Editing a minibinder against the ATP synthase epsilon chain

The target, the ATP synthase epsilon chain from Alphaproteobacteria: MSDLIKINIVTPLELLKSKETKMSVLPGSEGDLGVMSRHTPLMTLLNRGVIKLFDENNSLSDKIAVDGGVADISEEGITVLSERAEIIGSNSSNKQILEEKINDLNLKLKKPEIAEDKTLKDELEFLNFVLEKSN

The starting design, a 67-residue minibinder: SKKLRLHGASDADLTPEERAARRRFTDSFRRFMGLHDTYVSGRDRSPAAKDEAMQALEDLKAVTSEF

The two are predicted to dock like this:
Amino acid sequence: MSDLIKINIVTPLELLKSKETKMSVLPGSEGDLGVMSRHTPLMTLLNRGVIKLFDENNSLSDKIAVDGGVADISEEGITVLSERAEIIGSNSSNKQILEEKINDLNLKLKKPEIAEDKTLKDELEFLNFVLEKSN
Amino acid sequence: SKKLRLHGASDADLTPEERAARRRFTDSFRRFMGLHDTYVSGRDRSPAAKDEAMQALEDLKAVTSEF
């Protein structure tokens, strides 16, 4: 019987993903890190990148983009904490929504009083990363 | 659901409660990152510095417990 490990991915406003996985591949600051059950307790920073979740059949079940963060691996599972994260979907309606968000941000950043807003610029860069990974 | 309220919205697009929750998370997250950086960079490798960084991580996790 294969053991599963739970992963929770948390952003400021929500628990974005909670799932039992066979393996989670994390974009660690020192390289990609695969985490399965019984992994030694560990805390690592994450780069901007994609978390990949693999189910009991070793099939890729989910992709989640993160814009940096921290992963805490313990006996209870994996907790990912990130200020920005998005579930990467492949269907056309998810991409349309994402493209609309990007267009809205681009329009806002054309205004002189907003053009230097670092938070909106960072969000735009992250959404473009998400769109790239959706292709 | 509205595109601006889903994510990346300015403070004006969030409710007061949402703004407060985002602030608590980001303050706790930034505090943890600073303490962790101080420890791993070698500027303070004391057991107390390690304990403080680990406590900040637990505090950050506690901020998210209501999700």
């Amino acid at each position: 019987m294969s053991d599963l490990i739970k992963i929770n991915i948390v952003t400021p406003l929500e628990l974005l993903k909670s799932k039992e996985t066979k393996m989670s591949v994390l974009p660690g600051s020192e390289g990609d890190l695969g985490v399965m059950s019984r992994h030694t307790p560990l805390m690592t920073l994450l780069n901007r990148g994609v978390i990949k979740l693999f189910d009991e059949n070793n099939s890729l079940s989910d992709k989640i983009a993160v814009d940096g963060g921290v992963a805490d691996i313990s006996e209870e599972g994996i907790t990912v904490l990130s200020e920005r994260a998005e579930i990467i979907g492949s269907n056309s309606s998810n991409k349309q929504i994402l493209e609309e968000k990007i267009n809205d941000l681009n329009l806002k950043l054309k205004k002189p009083e907003i053009a230097e807003d670092k938070t909106l610029k960072d969000e735009l860069e992250f959404l473009n990363f998400v769109l790239e990974k959706s292709n | 659901s509205k595109k601006l309220r889903l994510h990346g919205a300015s403070d004006a697009d969030l409710t007061p409660e949402e703004r407060a929750a985002r602030r608590r998370f980001t303050d706790s997250f930034r505090r943890f990152m600073g303490l962790h950086d101080t420890y791993v960079s070698g500027r303070d490798r004391s057991p107390a510095a390690k304990d403080e960084a680990m406590q900040a991580l637990e505090d950050l996790k506690a901020v998210t417990s209501e999700f």

The site lies mostly on the target's strands and loops. The binder's first helix sets F25 and F29 beside target E83, and F32, M33 and H36 over a nonpolar patch formed by target M43, L45 and V70. Its second helix faces target D72, L81 and V10, and its last residue, F67, rests by the target's P12–L13 loop. All structures and binding effects described here are computed predictions, not experimental measurements.

Round 1. Can the M33I variant out-bind the starting design? Result: No, it is predicted to fall short. Binder M33, in the first helix, lies against target L45, but with isoleucine there is no reliable pose. A stiff, branched side chain may be unable to reach the surface as flexible methionine does.

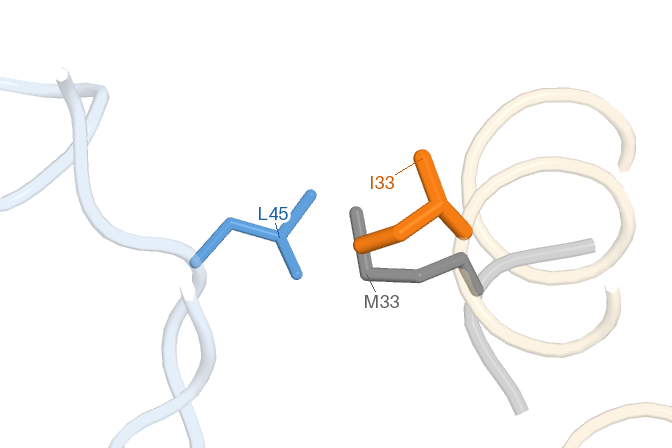
M33I beside target L45, with the old side chain in gray, the new one in orange and target residues in blue. Each close-up shows one of several predicted models, with close polar atoms joined by dashes; the text follows the consensus of the predictions, so the two can differ.

Round 2. What effect does E18R have on binding? Result: Favourable; predicted binding improves, and the edit is kept. Both side chains at this first-helix position only graze target L13. Binder R22 gains contact with L13, while F67 loses target L15. These small changes explain little, though swapping negative charge for positive may suit a site rich in acidic residues.

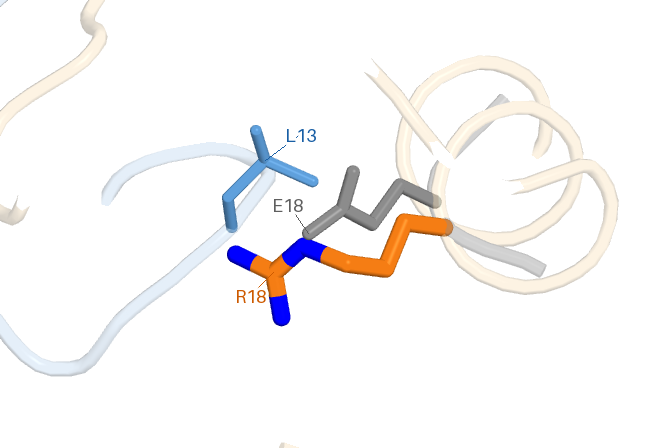
E18R near target L13.

Round 3. Does F32W make binding tighter, looser or the same? Result: Much looser, as modelled. Binder F32, in the first helix, sits on target M43 and V70, and the tryptophan variant finds no dependable placement. The patch probably has room for one ring but not for two fused ones.

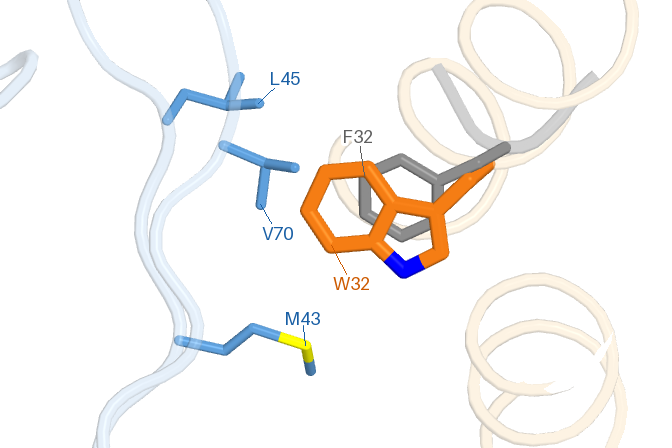
F32W with target M43, L45 and V70.

Round 4. Where does F25M rank against the best design so far? Result: Far below it in predicted binding. From the first helix, binder F25 bridges two stretches of the target, T11–P12 and L81–E83. With methionine, the complex cannot be modelled with confidence. A flexible chain, although nonpolar, seems a poor substitute for a broad, rigid ring.

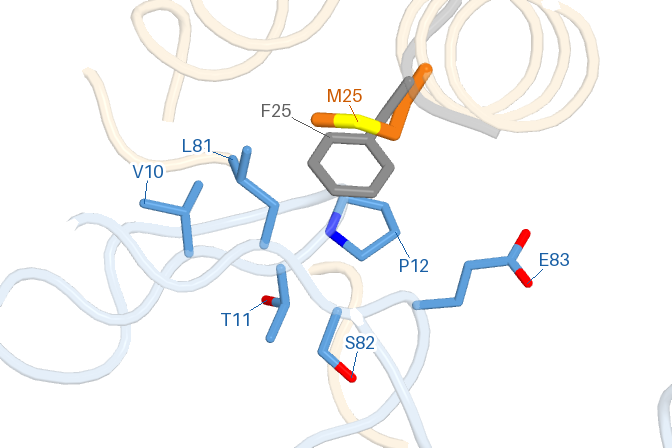
F25M, laid onto the earlier design's pose, among target V10, T11, P12, L81, S82 and E83.

Round 5. Is binding increased, decreased or unchanged by F29Y? Result: Increased in the prediction, so the edit joins E18R. Tyrosine keeps this first-helix position against target G69 and E83 and adds a hydrogen bond to the G69 backbone. Binder M33 now touches G69 too, and R18 settles against target L13. Glycine leaves its backbone accessible, which likely gives the new hydroxyl a ready partner.

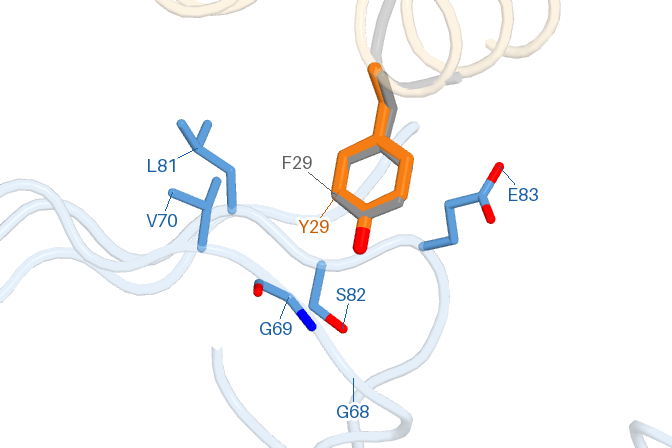
F29Y with target G68, G69, V70 and E83.

Round 6. Would R30Y outcompete the best design so far? Result: Plausibly not; the predictions are about evenly matched, and R30 stays. This first-helix arginine forms a salt bridge with target E83. Tyrosine instead hydrogen-bonds to E83 and lies against it, apparently a fair exchange for the charge pair.

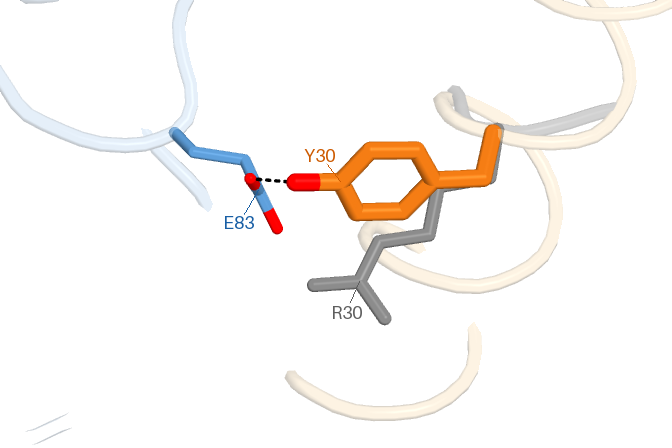
R30Y beside target E83.

Round 7. Can T26R out-bind the best design so far? Result: No, it is predicted to fall far short. Binder T26, in the first helix, only brushes target E83, and arginine leaves the pose uncertain. A positive charge near a glutamate looks attractive, but so long a side chain may crowd the interface.

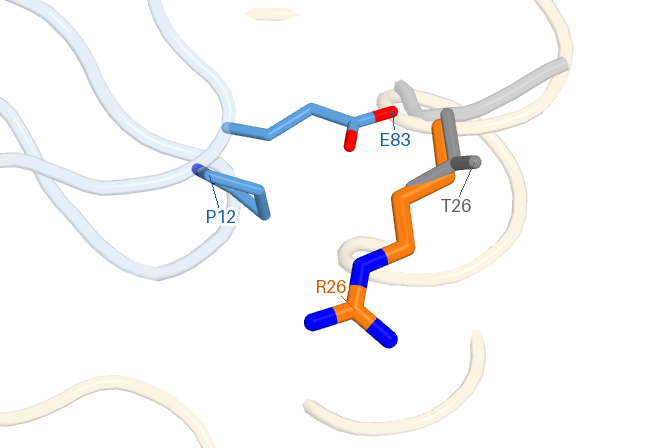
T26R near target P12 and E83.

Round 8. How does R22D affect binding? Result: Very unfavourably; predicted binding suffers greatly. Binder R22 reaches from the first helix to target P12. Aspartate makes no lasting contact, and the binder adopts a different pose. It is probably too short to cover the proline, and its negative charge may be unwelcome here.

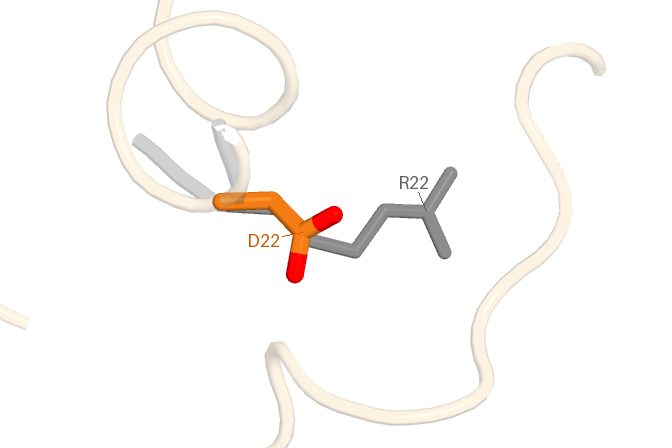
R22D, with the old binder laid onto the new pose and no target residue close enough to draw.

Round 9. What is the verdict on K3R: tighter, looser or the same? Result: About the same by prediction, so K3 remains. Neither side chain holds a contact with the target from this spot in the binder's N-terminal loop. With the charge also preserved, there is little reason to expect a change.

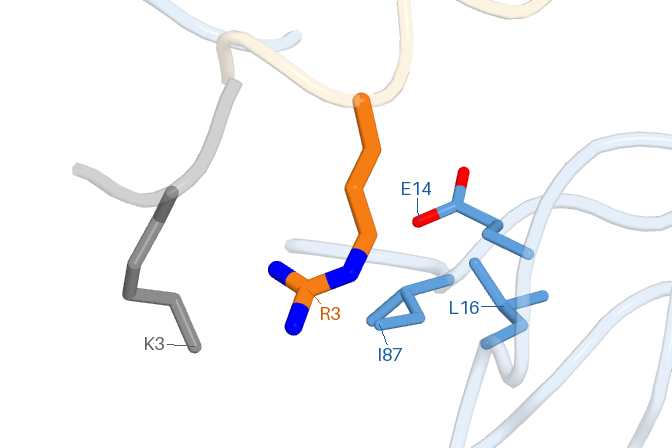
K3R, with the old binder laid onto the new pose, near target E14, L16 and I87.

Round 10. How should L57H be ranked against the best design so far? Result: Far below it in modelled binding. Binder L57, in the second helix, rests on target V70 and D72. The pose shifts with histidine, which ends up against target P12 and E83. Binder R18, F25 and M33 lose their contacts with target L13, E83 and G69, respectively. A polar ring likely fits poorly where leucine meets valine.

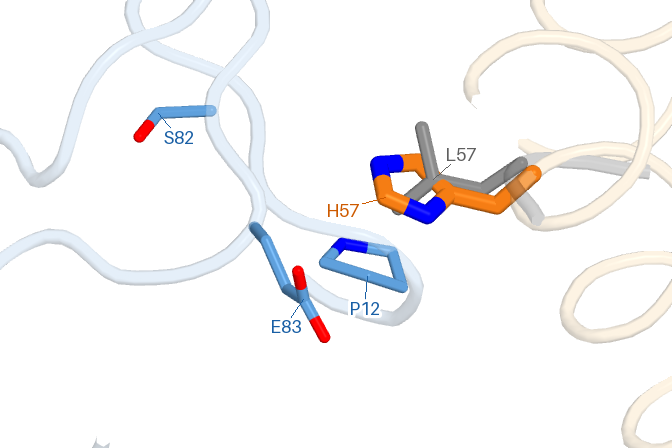
L57H, with the old binder laid onto the new pose, beside target P12, S82 and E83.

Round 11. Does L6S increase binding, decrease it or leave it unchanged? Result: Predicted binding increases, and the edit is carried forward with E18R/F29Y. Binder L6, in the N-terminal loop, is by now only skimming target E86 and K101. Serine lies elsewhere, hydrogen-bonding to the backbone of target P12 and touching L13. Binder R5 gains contact with target E86, and H7 with T11 and P12, while L14 lets go of target L13 and F25 of L81. A small polar residue seems to let the loop settle into a new position.

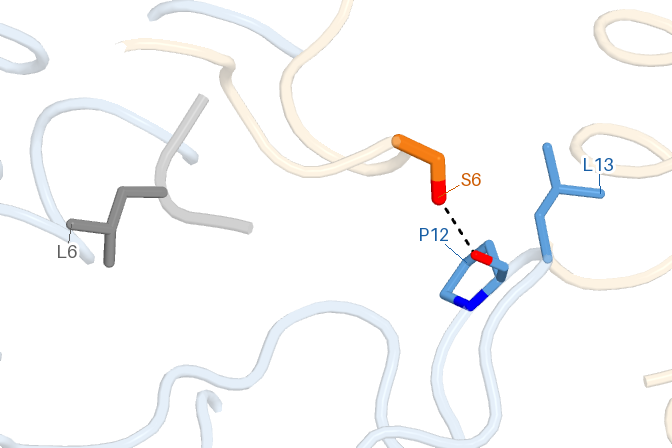
L6S, with the old binder laid onto the new pose, beside target P12 and L13.

Round 12. Would F25L beat the best design so far in a contest for the target? Result: No, it is predicted to lose by a wide margin. Binder F25 spans target T11, P12, S82 and E83. Leucine meets P12, L13 and E14 instead, in a different pose. As with methionine, being nonpolar is apparently not enough without the aromatic ring.

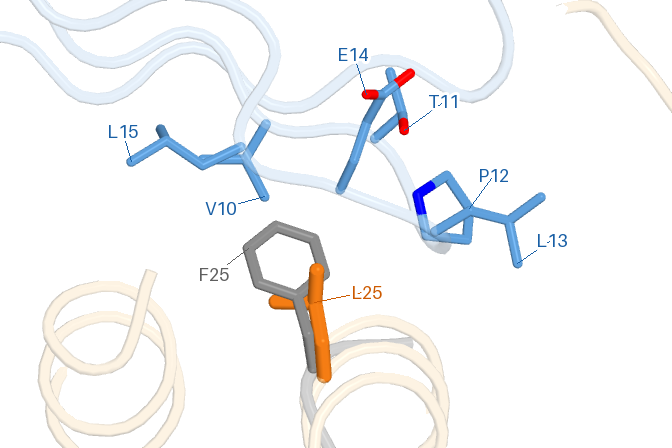
F25L, with the old binder laid onto the new pose, along target V10 to L15.

Round 13. With F29Y and L6S now both in place, can T26R out-bind the best design so far? Result: No, its predicted binding is far weaker. Binder T26 lightly touches target P12 and E83, and arginine again yields no trustworthy pose. The repeat supports the idea that space is limited here.

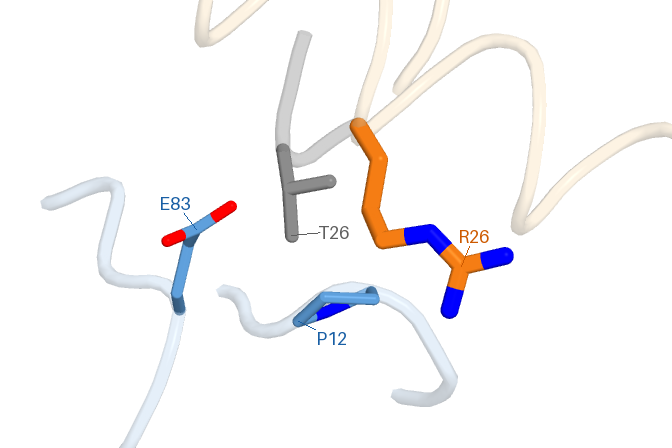
T26R with target P12 and E83.

Round 14. What does the reversal Y29F do to binding? Result: It is strongly unfavourable in the prediction. Phenylalanine still lies against target G69 and E83 but cannot hydrogen-bond to the G69 backbone. The N-terminal loop also rearranges: binder S6 loses its bond to target P12, R5 leaves L16, and H7 loses T11 while gaining E86. Binder L14 and F25 recover their earlier contacts. The hydroxyl may therefore steady more than its immediate surroundings.

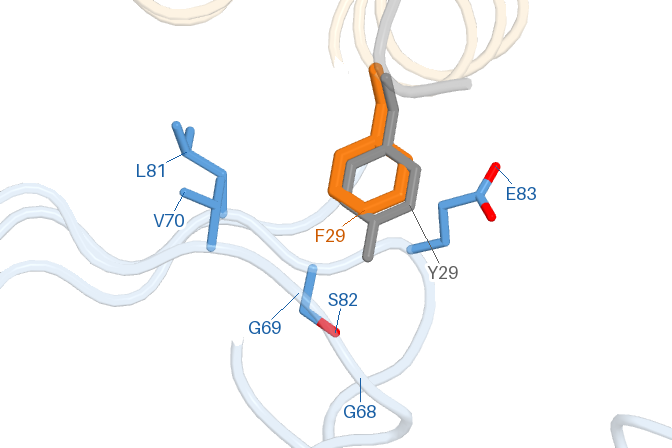
Y29F with target G68, G69, V70 and E83.

Round 15. Is binding tighter, looser or the same with R22Q? Result: It is predicted to be much looser. Glutamine touches target P12 and L13 just as arginine does, so local packing does not explain the drop. Binder R18 even gains a hydrogen bond to the L13 backbone, but R5 loses its salt bridge to target E14 and its contacts with L16 and E86. Taken with R22D, this suggests that arginine's charge or length matters.

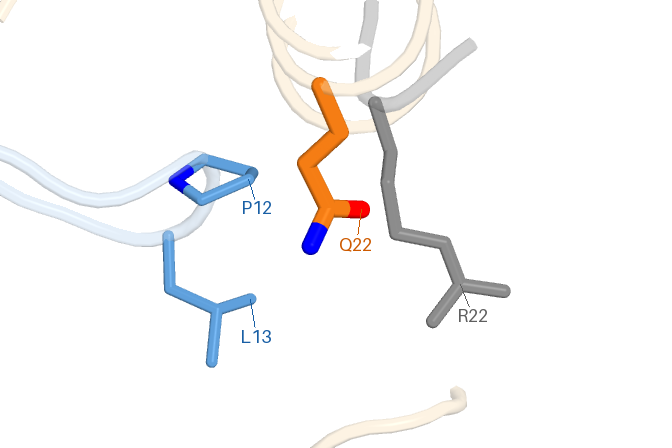
R22Q beside target P12 and L13.

Round 16. Where does S6R stand relative to the best design so far? Result: Below it in predicted binding. Binder S6 bonds to the backbone of target P12 and touches L13, whereas arginine finds no stable partner. Neighbouring R5 also loses target E14, L16 and E86. Like the original leucine, arginine may be too bulky for the niche that serine occupies.

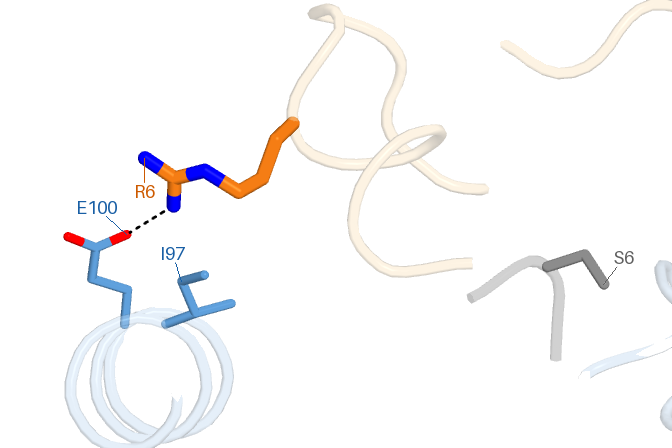
S6R, with the old binder laid onto the new pose, near target I97 and E100.

Round 17. Is binding increased, decreased or unchanged with F67W? Result: Decreased, according to the prediction. At the binder's C-terminus, tryptophan keeps phenylalanine's contacts with target V10, P12 and L13 and trades E14 for T11. However, binder S6 loses its hydrogen bond to P12, and R5 leaves target L16 and E86. Both ends of the binder meet this target loop, so enlarging one may displace the other.

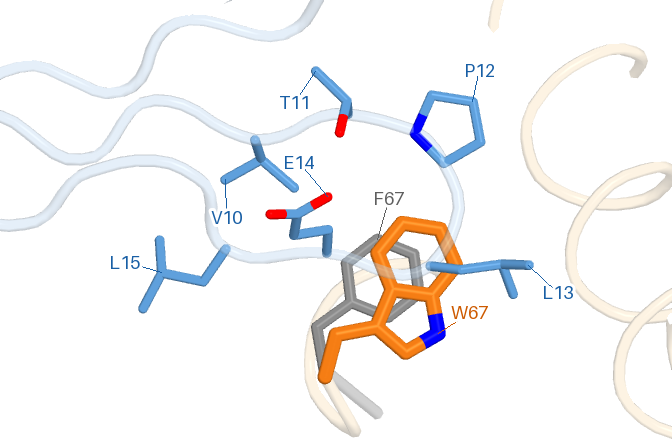
F67W along target V10 to L15.

Round 18. Would L4D outcompete the best design so far? Result: No, it would be expected to lose. Binder L4, in the N-terminal loop, leans on K101 and L105 of a target helix. Aspartate hardly reaches K101, and binder R5 loses target E14, L16 and E86. Despite the nearby lysine, nonpolar contact appears more useful here than an opposite charge.

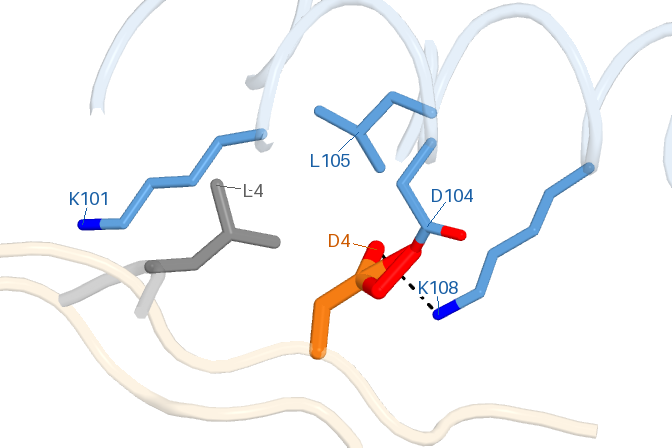
L4D, with the old binder laid onto the new pose, near target K101, D104, L105 and K108.

Round 19. Can R5Q out-bind the best design so far? Result: No, its modelled binding falls short. Binder R5, in the same loop, forms salt bridges with target E14 and E86 and lies against L16. Glutamine holds none of these, the pose shifts, and binder S6 and H7 lose contacts with target T11–L13. Pairing with two glutamates probably helps fasten the loop, which a neutral amide does less well.

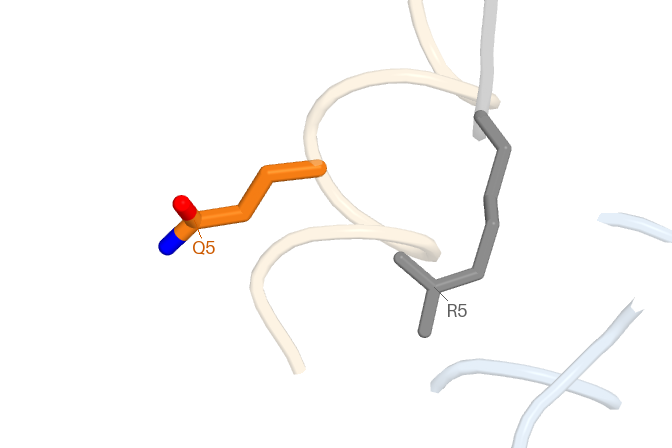
R5Q, with the old binder laid onto the new pose and no target residue close enough to draw.

The best design overall carries L6S/E18R/F29Y. It is predicted to bind far better than the starting design, and its interface is modelled with confidence.

Its sequence: SKKLRSHGASDADLTPERRAARRRFTDSYRRFMGLHDTYVSGRDRSPAAKDEAMQALEDLKAVTSEF

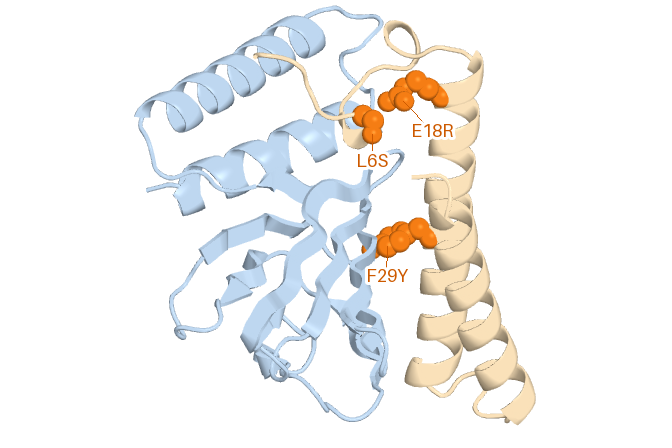
The whole final complex, with the target in pale blue, the binder in pale orange and the side chains that differ from the start as orange spheres.

What does this target want from a binder? The predictions favor a well-fitted core in the first helix: phenylalanine at 25 across target P12 and E83, tyrosine at 29 bonded to the G69 backbone, and F32 and M33 on the M43, L45 and V70 patch. Binder L57 and F67 extend the nonpolar contact. Around this core, they favor arginine at 18 and 22 beside the target's P12–L13 loop, while either arginine or tyrosine at 30 can engage target E83.

In the binder's N-terminal loop, they favor leucine at 4 against the target helix, arginine at 5 between target E14 and E86, and a small serine at 6 bonded to the P12 backbone. Binder H7 also hydrogen-bonds to target A85 and E123, and binder D13 and K61 pair with target K108 and D72, though none of these three is tested by an edit.

The predictions argue against extra bulk at binder positions 6, 26, 32 and 67, isoleucine at 33, and polar replacements for the leucines at 4 and 57. They also disfavor giving up the ring at 25, the hydroxyl at 29 or the positive charge at 5 and 22.